# Fitting a helical minibinder to a Neurospora prolyl isomerase

The starting design is a 65-residue minibinder with three helices, all of which touch its target, peptidyl-prolyl cis-trans isomerase H from Neurospora crassa. Every structure and outcome here is computed rather than measured, so the effects on binding may be mistaken.

Target sequence: MAPTVLPASGNPLVFFDITLGGEPLGRITFELFKDVVPRTAENFRQFCTGESKNNLGRPQGYKGSKFHRIIPNFMCQGGDFLNGDGTGSTCIYGTKSFADENFLLKHDTPGLLSMANAGPNTNGSQFFITTVPTPFLDGKHVVFGKVVDGMDVVKKMENTKTGYRGKDVPNLDVVIAQCGEM

Starting binder: DDDEDDFEDFFEDYSSEQLKEAVKQIMAYMRAITKRGVNSKERRDLYKILEKILRAILRLLRRRR

The two are predicted to dock like this:
């Protein structure tokens, strides 16, 4: 059953239930800007729901994956459900990556979802949540969503201790324990 | 303590042209912060973060010469 009323724009709502070191931190709810970046939004949505299938025909997506890089006063990065360290990426479109859809939305507030990449037209599964305005990323990363609830959870993630297991790597895993569409 | 190395890793895959554009955008943002005349702790902290990011990008650009 899908009891959730969609936002006025008709954009999807998705969620992450976050744990830190196995302990619940809470839920982050996102609006995905399907109205502006439908292909980018759909890619993320399917990794939240597990609708995407890997080469073995099994569901793949963000459930159980971690935020592998957190830089306080900048962003929290995750979405590498293949390798868990920033080296893995895939997308739903049957290619290694997909194109930068557009740069219409700007990094002008905290709490935005934006695509991580390895240069132009290399979007995959990795993303970041901004925690400050980052206008120097405009034109280089596709903004595709925003936090609509649970920014307090994002702030707790941002403030987790890092460095013991590598620079910007959380000392305790920050995990998407559950995720889906509302 | 090696915040600049962390930022270097984030921007490592940017082209030299993208890095140069990011330098211009960061400097414009830093100028906007100072021109508004607000000297809150939050704005000073943000300015210092932007300086670290700027230094990291400039280091990447120097390595590509």
């Amino acid at each position: 059953m899908a009891p959730t009323v969609l936002p006025a724009s008709g954009n999807p709502l998705v969620f992450f239930d976050i744990t830190l070191g196995g302990e619940p931190l809470g839920r982050i709810t996102f609006e995905l800007f399907k109205d502006v970046v439908p292909r980018t939004a759909e890619n993320f949505r399917q990794f939240c729901t597990g609708e995407s299938k890997n080469n073995l025909g099994r569901p793949q997506g963000y459930k159980g994956s971690k935020f592998h890089r957190i830089i306080p006063n900048f962003m929290c990065q995750g979405g590498d459900f293949l390798n868990g360290d920033g080296t893995g990426s895939t997308c739903i479109y049957g290619t290694k990556s997909f194109a930068d859809e557009n740069f219409l939305l700007k990094h002008d507030t905290p709490g935005l979802l934006s695509m991580a990449n390895a240069g132009p037209n290399t979007n995959g599964s990795q993303f970041f949540i901004t925690t400050v305005p980052t206008p120097f990323l405009d034109g280089k990363h596709v903004v595709f969503g925003k936090v609509v609830d649970g920014m307090d959870v994002v702030k707790k993630m941002e403030n987790t201790k890092t460095g013991y297991r590598g620079k910007d790597v959380p000392n305790l895993d920050v995990v998407i324990a559950q995720c889906g569409e509302m | 303590d090696d915040d600049e190395d962390d930022f270097e890793d984030f921007f490592e895959d940017y082209s030299s042209e993208q890095l140069k554009e990011a330098v211009k955008q960061i400097m414009a943002y830093m100028r906007a912060i100072t021109k508004r005349g607000v000297n809150s702790k939050e704005r000073r902290d943000l300015y210092k973060i932007l300086e670290k990011i700027l230094r990291a990008i400039l280091r990447l650009l120097r390595r590509r010469r």

Helix 1 lays Phe7, Phe10 and Phe11 on a hydrophobic stretch of the target that includes Ile71, Phe74, Met75 and Leu137, while its acidic tip lies by the target's Lys167 and Asp168. In the following loop, the binder's Tyr14 meets the target's Lys140 and His141. Helices 2 and 3 gather around the target's Phe136.

Each mutant is built from the current lead, the best design so far, and compared with it.

## Helix 2 and the loop before it

What happens with Ala22Met/Ile26Lys? In helix 2, the binder's Ala22 only grazes the target's Phe136 and Lys140, while Ile26 rests against Phe136. The pair is expected to reduce affinity sharply, and no reliable bound structure emerges. Methionine may crowd a tight spot, or lysine may bring a charge too near the aromatic ring, but the two effects can't be separated.

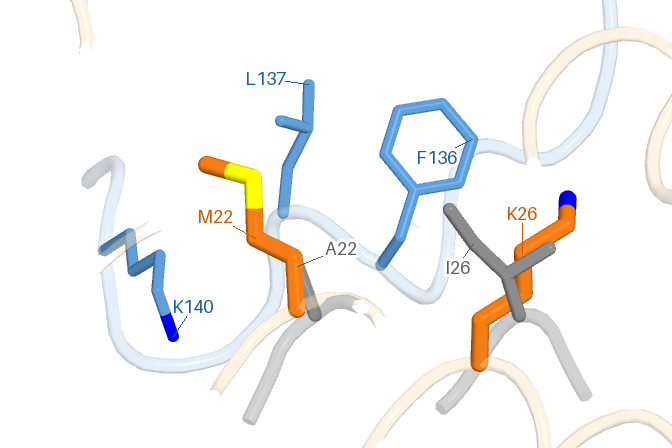
Ala22Met/Ile26Lys near the target's Phe136, Leu137 and Lys140, with old side chains in gray, new ones in orange and target residues in blue. Dashes in these pictures mark polar contacts in a single prediction; only those that persist from model to model count as bonds in the text.

How does Tyr14Arg fare? The binder's tyrosine lies against the target's Lys140 and His141 and hydrogen-bonds to the histidine. This mutant ranks far worse, and its placement on the target is uncertain. Arginine gives up the ring and puts a positive charge beside a lysine, either of which could be costly.

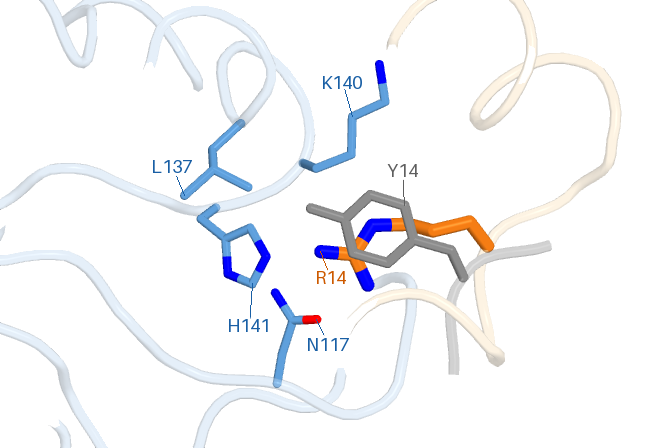
Tyr14Arg with the target's Asn117, Leu137, Lys140 and His141.

## The hydrophobic face of helix 1

What about Phe10Thr/Glu21Leu? The binder's Phe10 nestles among the target's Phe74, Met75, Phe128, Leu137 and His141, while Glu21, in helix 2, hardly reaches Lys140. Predicted binding is reduced. Thr10 just brushes the target's Arg69, Leu137 and His141, Leu21 finds no lasting partner, and the binder's Gln25 loses a hydrogen bond to Lys140. A poorly filled hydrophobic pocket is the likeliest cause, though neither swap is tried alone.

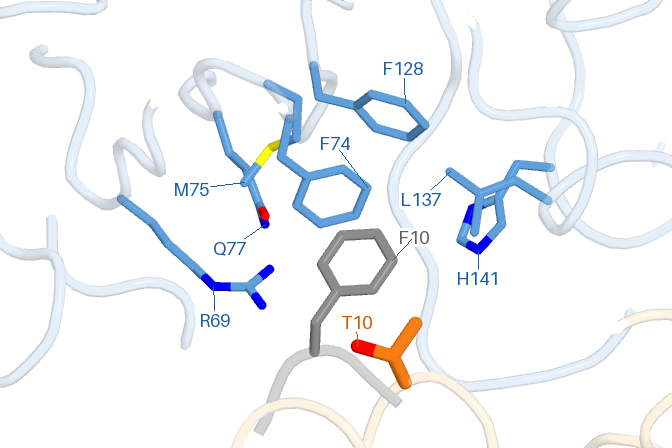
Phe10Thr among the target's Arg69, Phe74, Met75, Gln77, Phe128, Leu137 and His141.

Next door, what does Phe11Trp do? The binder's Phe11 leans on the target's Phe136 and Leu137. The swap is predicted to be very harmful, leaving no trustworthy model of the complex. Tryptophan's larger, rigid ring system may not fit between the helix and the target.

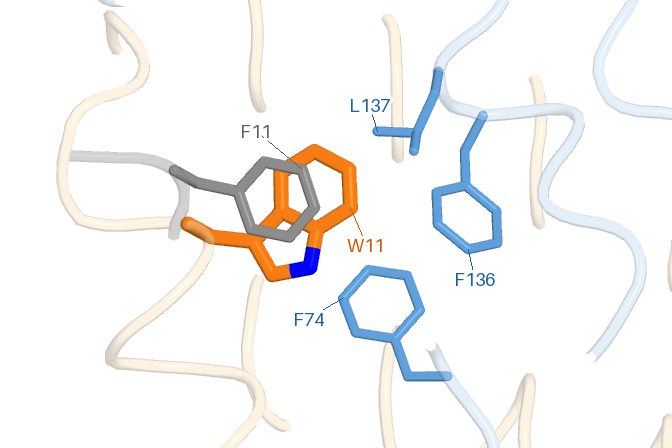
Phe11Trp beside the target's Phe74, Phe136 and Leu137.

And Phe11Met, replacing the same ring against the target's Phe136 and Leu137? This mutant ranks far better and becomes the current lead. Met11 keeps only the Phe136 contact, but further up the helix the binder's Asp6 now touches the target's Ile71, and Asp5 and Asp9 reach Lys167. Taken with the tryptophan result, this suggests that a slim, flexible hydrophobic side chain lets the helix settle more comfortably than an aromatic one does.

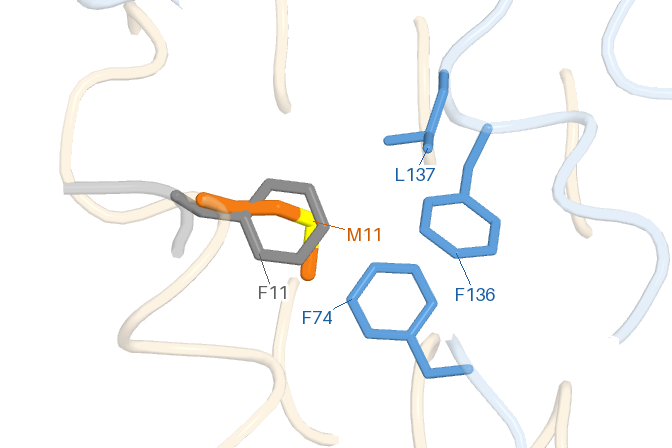
Phe11Met beside the target's Phe74, Phe136 and Leu137.

## Around the target's Phe136 and Lys140

What does a hydroxyl change in Ala22Ser? In the current lead, the binder's Ala22 sits against the target's Phe136. The swap is expected to enhance affinity, and it is carried forward along with Met11. Ser22 keeps that contact and adds hydrogen bonds to the backbone of Phe136 and to the target's Lys140. Serine probably suits the spot because it can pair with these polar groups while taking little extra room.

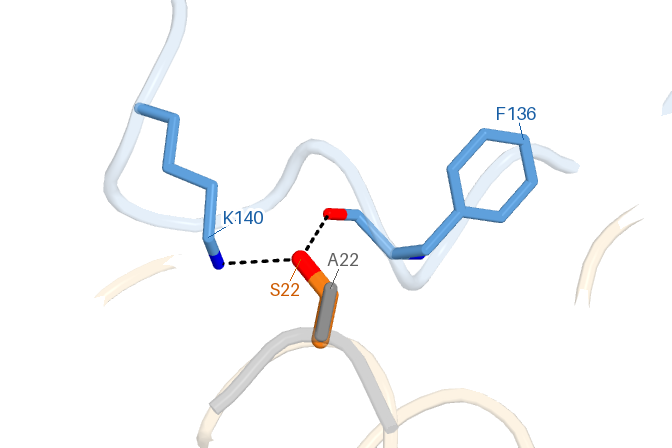
Ala22Ser with the target's Phe136 and Lys140.

Does side-chain length matter in Gln18Asn? The binder's Gln18, early in helix 2, lies against the target's Lys140. Predicted binding is greatly reduced, and the binder has no dependable position on the target. Asparagine has the same amide on a shorter stalk and is less at home in helices, so reach or helix stability may suffer. The original contact alone doesn't explain so large a drop.

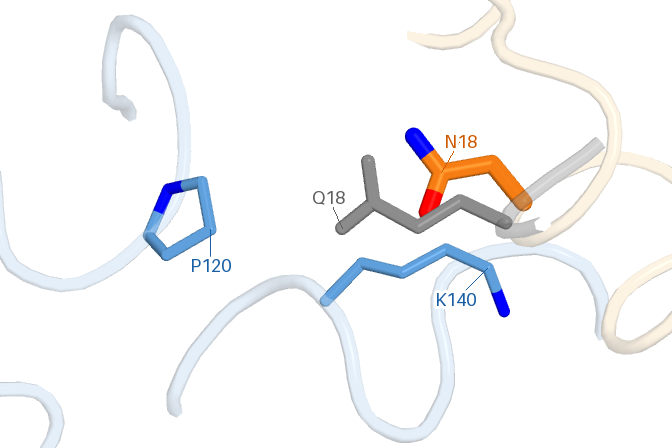
Gln18Asn, laid onto the earlier design's pose, with the target's Pro120 and Lys140.

Back in the loop, how does Tyr14Trp compare? The binder's tyrosine still touches the target's Lys140 and His141, with its hydrogen bond to the latter. The mutant ranks much worse. Trp14 lies against the target's Phe136, Leu137 and Lys140 but misses His141, and the binder's Phe10 loses touch with Phe128 and His141. The bigger ring seems to sit differently and unsettle the neighboring pocket.

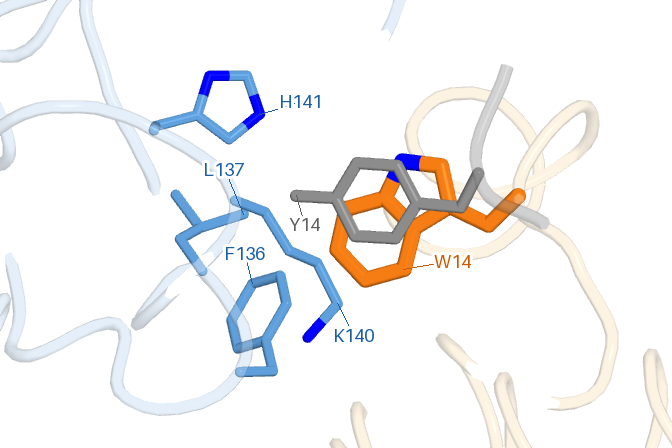
Tyr14Trp with the target's Phe136, Leu137, Lys140 and His141.

What comes of Asp9Ala/Tyr14Leu? The binder's Asp9 makes a backbone hydrogen bond with the target's Arg69, and Tyr14 spans Lys140 and His141. Together the swaps are predicted to be very harmful. Ala9 scarcely meets Arg69, Leu14 touches only Lys140, and the binder's Phe10 again parts from His141. Losing the histidine contacts would echo the tryptophan result, though the alanine may share the blame.

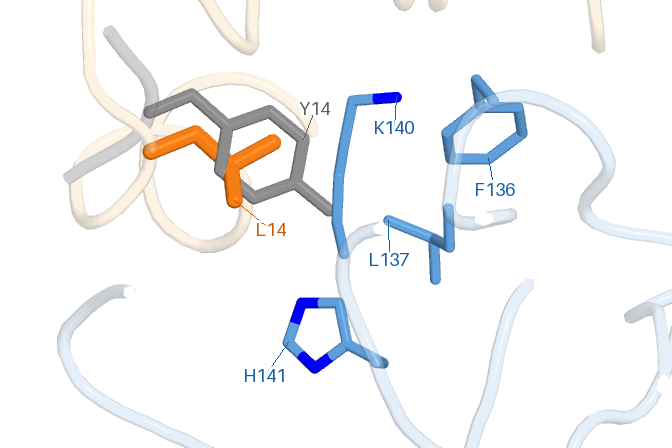
Tyr14Leu with the target's Phe136, Leu137, Lys140 and His141.

What if the pairing is Tyr14Leu/Glu21Arg instead? This replaces the same tyrosine at the target's Lys140 and His141, along with the glutamate that skims Lys140. Affinity is expected to fall steeply, and no convincing complex is found. Arg21 could repel the lysine, so leucine's share is unclear. Still, every mutant lacking Tyr14 ranks far worse, which points to a need for its particular ring and hydroxyl.

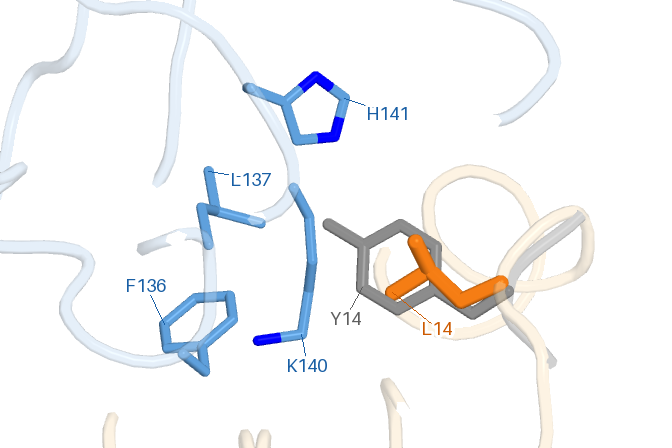
Tyr14Leu, laid onto the earlier design's pose, with the target's Phe136, Leu137, Lys140 and His141.

## The polar rim

What does Asp6Pro do near the tip of helix 1? The binder's Asp6 touches the target's Ile71 and forms a salt bridge with Lys167, but also sits against the like-charged Asp168. Predicted binding is essentially unchanged, and the current lead stands. Pro6 rests on Ile71 and Lys167, and the binder's Asp3 gains a backbone hydrogen bond with that lysine. An attraction and a repulsion disappear together and may roughly cancel, while proline is often tolerated near the start of a helix.

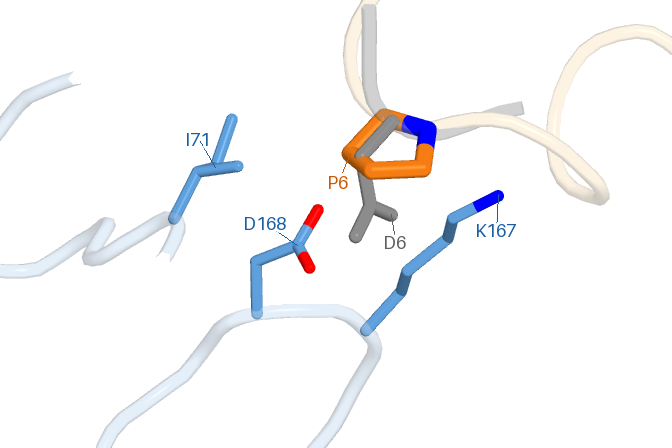
Asp6Pro with the target's Ile71, Lys167 and Asp168.

How does helix 2 take Gln25Phe/Ile26Leu? The binder's Gln25 hydrogen-bonds to the target's Lys140 and to the backbone of Asp138, and Ile26 touches Phe136. This mutant ranks worse. Phe25 lies against Asp138 without either hydrogen bond, while Leu26 keeps the Phe136 contact and the binder's Glu21 picks up a salt bridge with Lys140. The lost hydrogen bonds are the more plausible cause, although leucine's different shape could contribute.

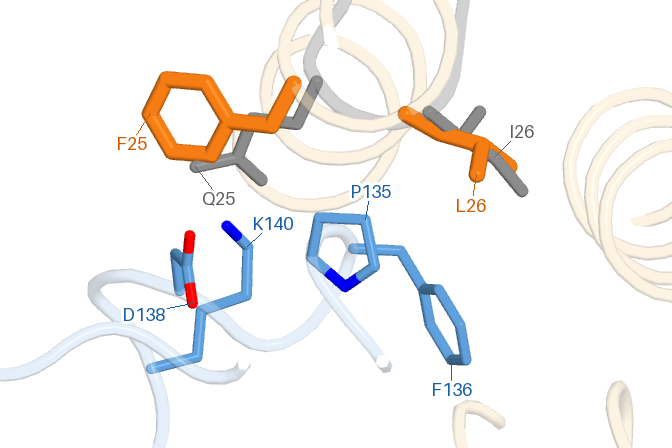
Gln25Phe/Ile26Leu with the target's Pro135, Phe136, Asp138 and Lys140.

Does Glu21Asp make a difference? The binder's Glu21 makes only glancing contact with the target's Lys140. The swap is predicted to be harmless but no help, so it isn't kept. Asp21 does form a salt bridge with the lysine, but charge pairs at a water-exposed edge often add little, which may be the case here.

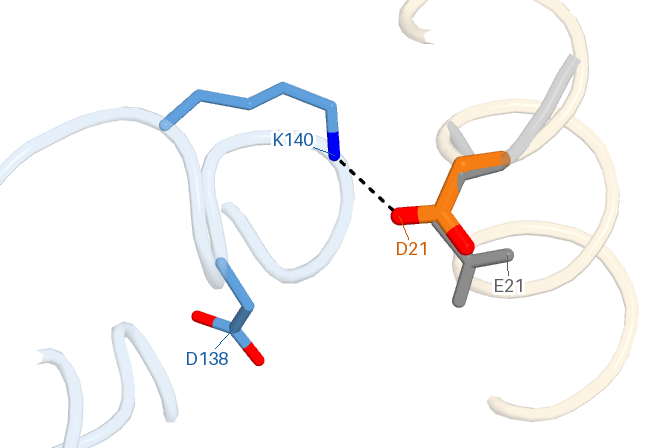
Glu21Asp with the target's Asp138 and Lys140.

What about Asp6Ser/Asp13Ser? The binder's Asp6 sits by the target's Ile71, between the opposite charges of Lys167 and Asp168, and Asp13, in the loop, touches Ala118. Predicted binding is improved, and both swaps join the current lead. Ser6 stays on Ile71 and hydrogen-bonds to Asp168, Ser13 stays on Ala118, and the binder's Asp2 gains a backbone hydrogen bond with Lys167. Turning a repulsion into a hydrogen bond may be worth the lost salt bridge, and proline could offer no such bond. However, neither serine is tested alone.

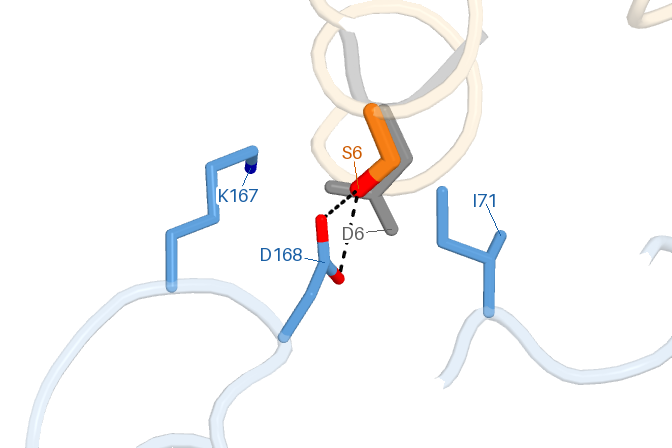
Asp6Ser with the target's Ile71, Lys167 and Asp168.

With those serines in place, does Glu21Asp behave differently? The binder's Glu21 is still only just within reach of the target's Lys140. The mutant ranks about the same, and the glutamate stays. Asp21 presses against the lysine and forms the salt bridge again, and the binder's Gln25 gains contact with the target's Phe136. As before, the exposed charge pair seems to be worth little.

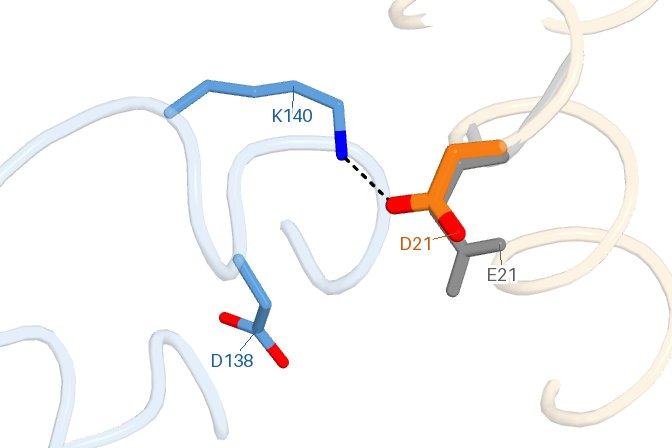
Glu21Asp with the target's Asp138 and Lys140.

## What this target wants

The best design overall carries Asp6Ser/Phe11Met/Asp13Ser/Ala22Ser. It ranks far better than the start, and its interface is predicted with confidence.

Final binder: DDDEDSFEDFMESYSSEQLKESVKQIMAYMRAITKRGVNSKERRDLYKILEKILRAILRLLRRRR

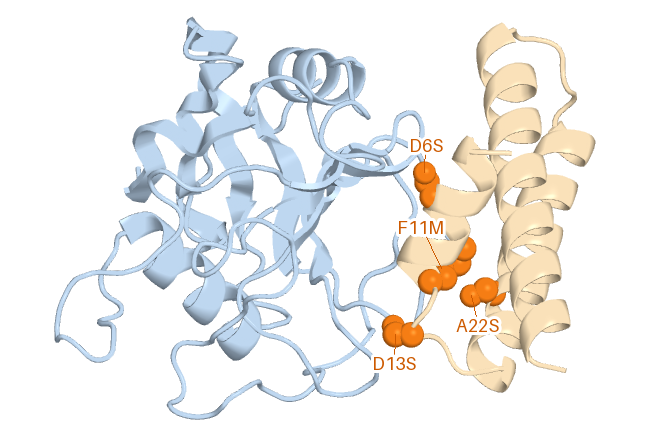
The whole final complex, with the target in pale blue, the binder in pale orange and the side chains that differ from the start as orange spheres.

The predictions favor a hydrophobic core with closely matched shapes. The binder's Phe10 fills the pocket lined by the target's Phe74, Met75, Phe128 and Leu137, with Phe7 alongside on Ile71 and Phe74. The target's Phe136 is surrounded by the binder's Met11, Ile26 and Ile53, and position 11 does best with flexible methionine rather than an aromatic ring.

Around that core, the models favor neutral side chains that can hydrogen-bond. On the binder, that means tyrosine at 14 for the target's His141, glutamine at 18 against Lys140, and serine at 22 and glutamine at 25 for Lys140 and the nearby backbone. Serines at 6 and 13 are favored as a pair, while either acid serves at 21.

The predictions argue against replacing the binder's Tyr14, enlarging position 11 or shortening Gln18. Less certainly, because these swaps come in pairs, they also discourage a small residue at 10, bulk at 22, a hydrophobic ring at 25, and positive charge at 21 or 26.